Substitutions in a minibinder against RusA

The binder covers a mixed surface on the crossover junction endodeoxyribonuclease RusA: a helical face bearing both acidic and basic side chains, neighbouring loops with exposed nonpolar residues, and a stretch that presents lysines. The binder has 66 residues and meets this surface with two helices.

Target sequence: MRTLDYPVVPVPKPRMTQRDKWQKRPAVMRYRAFCDEVRSRGINLPESDYHVIFVMPMPKSWSKKKQAEMDGKPHQQKPDKDNLEKALLDAIFDDDSRIWDGRVSKVWGTIGMITVRLPE

Starting binder sequence: DDEEYAMYVAADLALLKDRLANLERMMRERGLEGDEFYRELRQETKERIAHLEEMLREYERERRAQ

Every gain, loss or lack of effect described here is a computed estimate, and the structures are likewise models rather than measurements. Each mutant is compared with the baseline, the best design so far, which at first is the starting binder.

Problem 1. Binder F37, on helix 2, rests against target M29, R30 and A33. What does F37→Q do?

Solution. Computed binding goes down sharply, and the mutant cannot be placed reliably on the target. The long, polar glutamine probably suits this largely nonpolar contact poorly. The baseline stands.

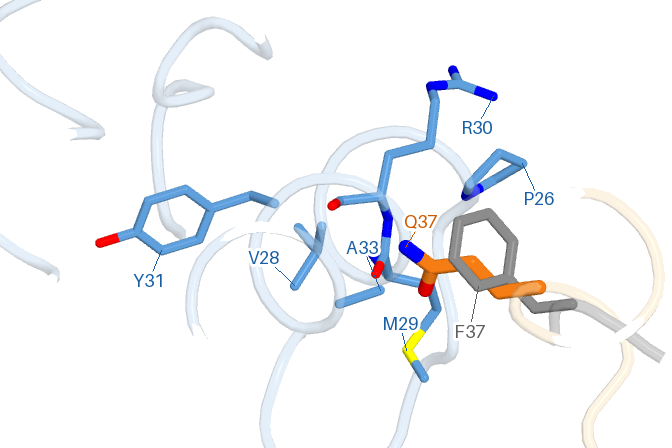
F37→Q laid onto the baseline pose, with the old side chain gray, the new one orange, and target residues including M29, R30 and A33 blue. The close-ups each come from a single predicted structure, whose polar contacts are dashed; the text counts only contacts that most of the models share.

Problem 2. On helix 1, binder R19 lies against target P7 and V9 and forms a salt bridge with target E37. How does R19→V fare?

Solution. It is predicted to weaken binding greatly, leaving no dependable bound structure. Valine likely lacks both the reach to cover the loop and the charge to pair with E37. R19 stays.

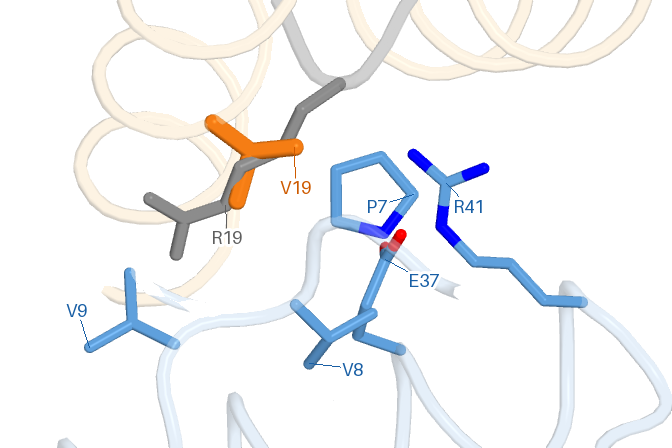
R19→V near target P7, V9 and E37.

Problem 3. Binder R30, on helix 1, leans on target D36 and makes a salt bridge with it. What follows from R30→A?

Solution. The modelled interface deteriorates badly, and the binder's position becomes uncertain. Alanine cannot pair with the aspartate, which may loosen this end of the helix. The substitution is dropped.

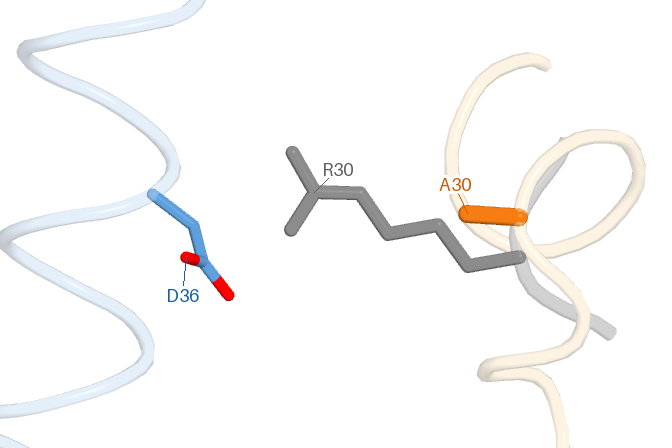
R30→A laid onto the baseline pose beside target D36.

Problem 4. Binder L23, on helix 1, contacts target E37. Does L23→M change anything?

Solution. The mutant is far inferior by the score and has no trustworthy placement. Both side chains are nonpolar, so the branched shape of leucine may be what the more flexible methionine lacks. L23 is retained.

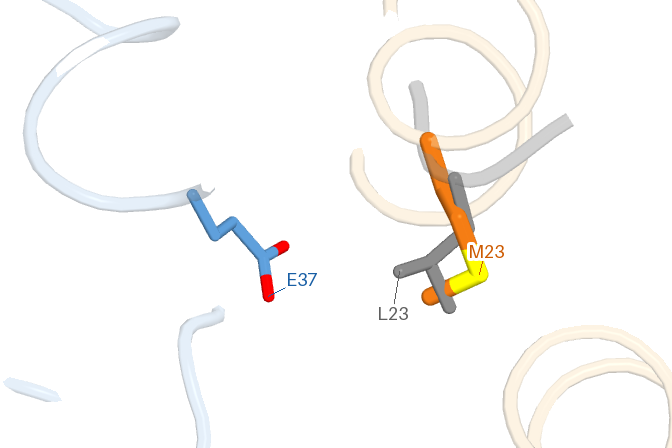
L23→M beside target E37.

Problem 5. Binder E44, on helix 2, has no consistent contact with the target. What is the effect of E44→Q?

Solution. Computed binding falls steeply, with no reliable bound arrangement, so E44 remains. The baseline's contacts do not explain this. Since glutamine nearly preserves the shape, the negative charge may matter.

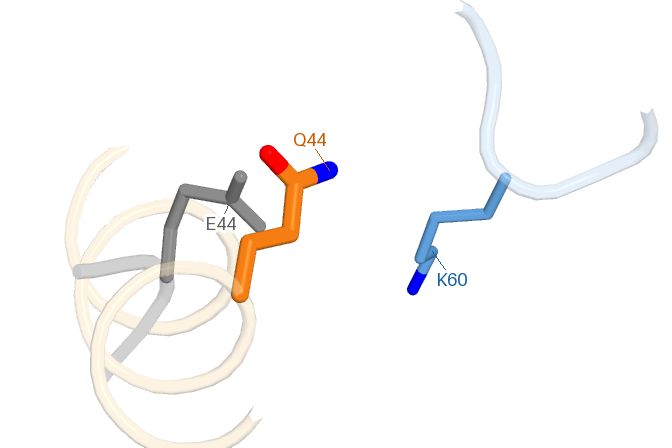
E44→Q with target K60.

Problem 6. Binder D12, on helix 1, sits against target I111. What happens with D12→F?

Solution. The substitution is predicted to diminish binding severely, and the model no longer settles on a complex. A nonpolar ring might seem a natural neighbour for isoleucine, but it may fit poorly or remove a useful charge. The baseline keeps D12.

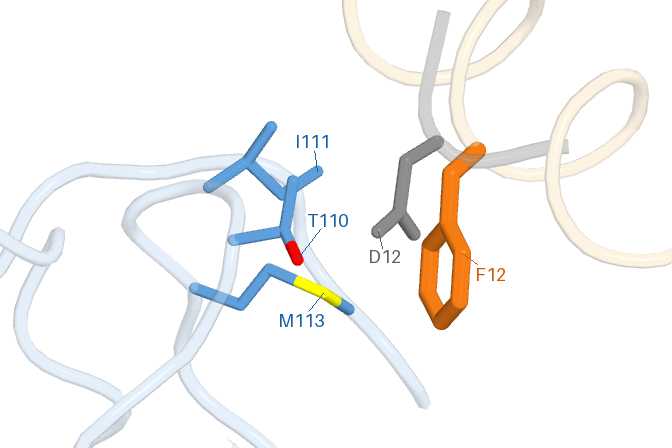
D12→F near target T110, I111 and M113.

Problem 7. Binder L16, one turn along helix 1, also touches target I111. How does L16→E compare?

Solution. It is much inferior by the score, and where it docks is unclear. Covering a carboxylate with isoleucine probably costs hydration without supplying a charged partner. Leucine stays.

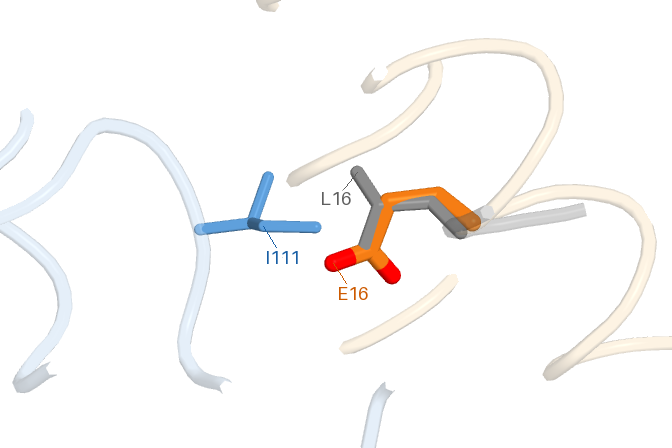
L16→E laid onto the baseline pose beside target I111.

Problem 8. Binder L23 lies against target E37. What does the smaller side chain of L23→A bring?

Solution. Computed binding drops a long way, and no credible pose emerges. Alanine presumably leaves a gap. Together with the methionine result, this suggests that both the size and the shape of leucine count. The baseline is unchanged.

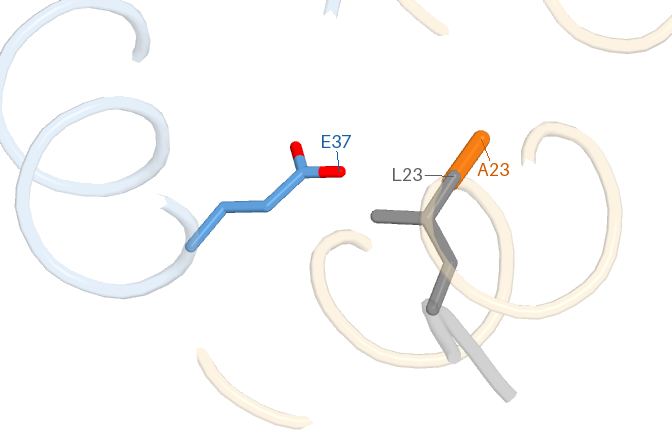
L23→A beside target E37.

Problem 9. Binder R19 spans target P7 and V9 while pairing with target E37. What is expected of R19→Y?

Solution. The modelled interface deteriorates greatly, to the point that its geometry is unreliable. Tyrosine is large and valine small, yet neither is positive, which points to the salt bridge as a likely shared loss. R19 is kept.

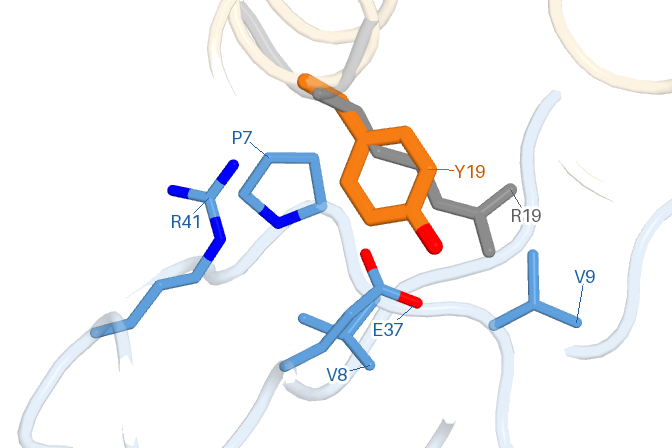
R19→Y laid onto the baseline pose near target P7, V9 and E37.

Problem 10. Binder Y59, on helix 2, makes no lasting contact with the target. What does removing its hydroxyl by Y59→F do?

Solution. Computed binding goes up sharply. F59 rests against target K64, and binder Y5 on helix 1 gains contacts with target Q67, A68 and D71. The less polar ring may lie more easily along the lysine's hydrocarbon chain, letting this end of both helices settle. This mutant becomes the baseline.

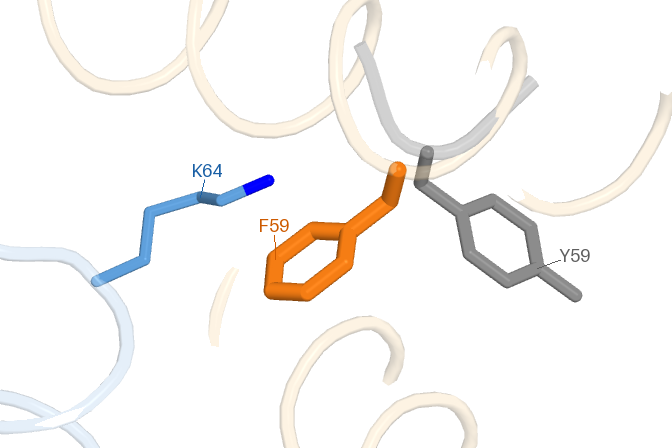
Y59→F beside target K64.

Problem 11. In the current baseline, binder E44 forms a salt bridge with target R30. How does E44→Y fare?

Solution. It is predicted to weaken binding greatly, and the binder has no well-defined position. Tyrosine, like glutamine earlier, removes the negative charge, supporting the inference that an acid is useful near target R30. E44 stays.

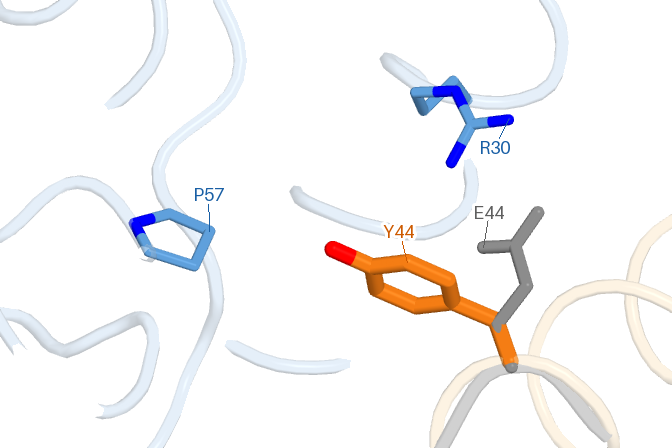
E44→Y laid onto the baseline pose near target R30 and P57.

Problem 12. Binder L41, on helix 2, only grazes target A33 and E37. What follows from L41→V?

Solution. The mutant is inferior by the score. V41 has no persistent target contact, although binder H51 gains a hydrogen bond to target Q67. Valine's shorter reach and lower helix propensity may outweigh that gain. L41 is retained.

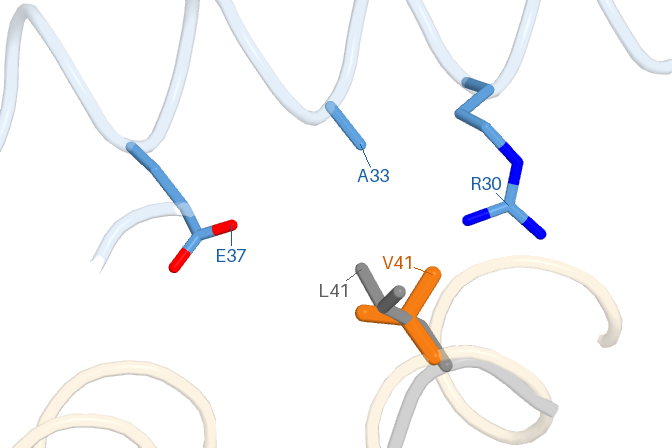
L41→V near target R30, A33 and E37.

Problem 13. Binder R48, on helix 2, hydrogen bonds to the backbone of target M58 and lies against target K60. What does R48→M do?

Solution. Computed binding goes down steeply. M48 still touches K60 but loses the hydrogen bond. On helix 1, binder L15 leaves target I111, R19 loses its salt bridge to target E37, and N22 its hydrogen bond to target S40. A new salt bridge from binder D35 to target K24 does not compensate. Arginine's polar tip probably helps align the whole binder, and R48 stays.

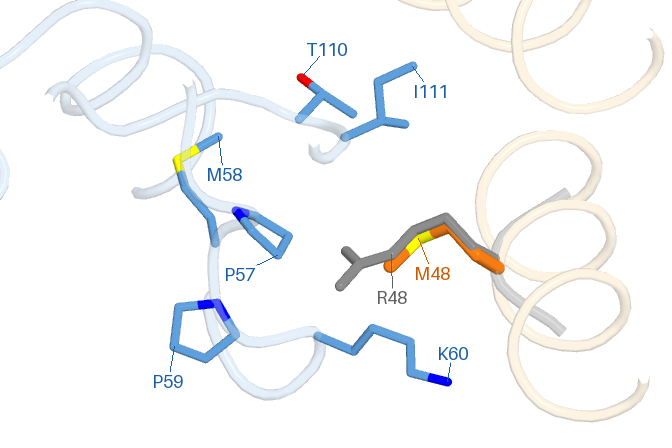
R48→M near target M58, K60 and T110.

Problem 14. Binder D12 still contacts target I111. What is the result of D12→I?

Solution. The modelled interface deteriorates severely and yields no dependable structure. Aromatic and aliphatic replacements fare alike, suggesting that aspartate's charge or polarity matters, though the I111 contact does not reveal why. D12 remains.

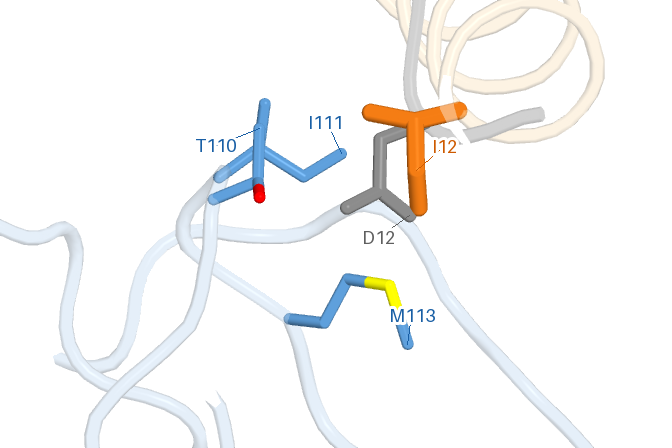
D12→I near target T110, I111 and M113.

Problem 15. Binder H51, on helix 2, rests against target K60. How does H51→Q compare?

Solution. It is predicted to strengthen binding. Q51 only brushes K60, while binder R48 leaves target M58 and K60 to form hydrogen bonds with target Q67 and the backbone of target T110. Binder L15 loses contact with target I111. The benefit may be indirect, with glutamine allowing R48 to reach other partners. Q51 joins F59 in the baseline.

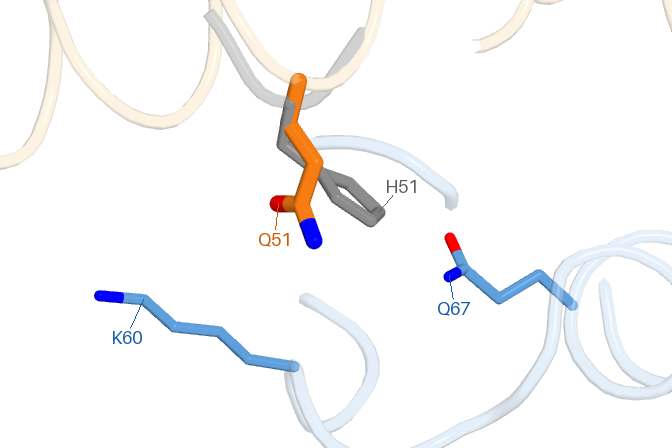
H51→Q near target K60 and Q67.

Problem 16. Binder F37 lies against target M29, R30 and A33. What happens with F37→T?

Solution. The modelled interface improves, and the substitution is carried forward. T37 keeps the contacts with target M29 and R30 but gives up A33. Binder E40 gains a salt bridge to target R30, while the binder's own R30 no longer leans on target D36. Compact threonine, with its methyl group, may preserve packing and make room for the new charge pair in a way glutamine does not. Glutamine is tested on an earlier baseline, however, so the comparison is imperfect.

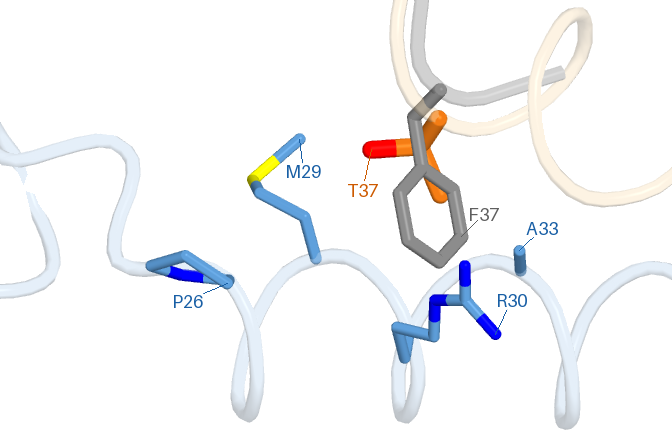
F37→T near target M29, R30 and A33.

The best design overall combines Y59→F, H51→Q and F37→T, and is far superior to the starting binder by the score.

Final binder sequence: DDEEYAMYVAADLALLKDRLANLERMMRERGLEGDETYRELRQETKERIAQLEEMLREFERERRAQ

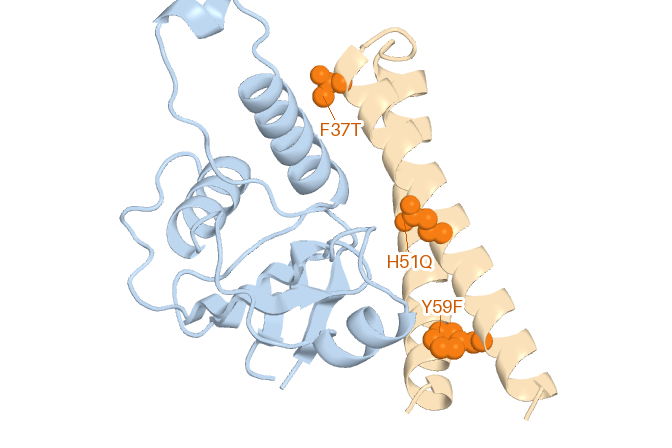
The final complex, with the target pale blue, the binder pale orange, and side chains that differ from the start as orange spheres.

On binder helix 1, the predictions favor arginine at 19, which covers target P7 and V9 while pairing with E37, and leucines at 16 and 23, against target I111 and E37 respectively. They also favor keeping binder D12 and R30, although the role of D12 is unexplained and R30 has no steady contact in the final model. Binder D18 and N22 supply polar links to target R41 and S40, but are not tested.

On binder helix 2, the predictions favor a compact threonine at 37, leucine at 41 and an acid at 44, all gathered around target R30. Farther along, they favor arginine at 48 to donate hydrogen bonds to target Q67 and the T110 backbone, glutamine nearby at 51, and phenylalanine at 59 against target K64, which also pairs with binder E58 and E62.

The predictions argue against removing the charges at binder positions 12, 19, 30, 44 and 48, placing an acid at 16, or reshaping the leucines at 23 and 41. In these models, RusA rewards well-placed charges and closely fitting side chains more than added nonpolar bulk.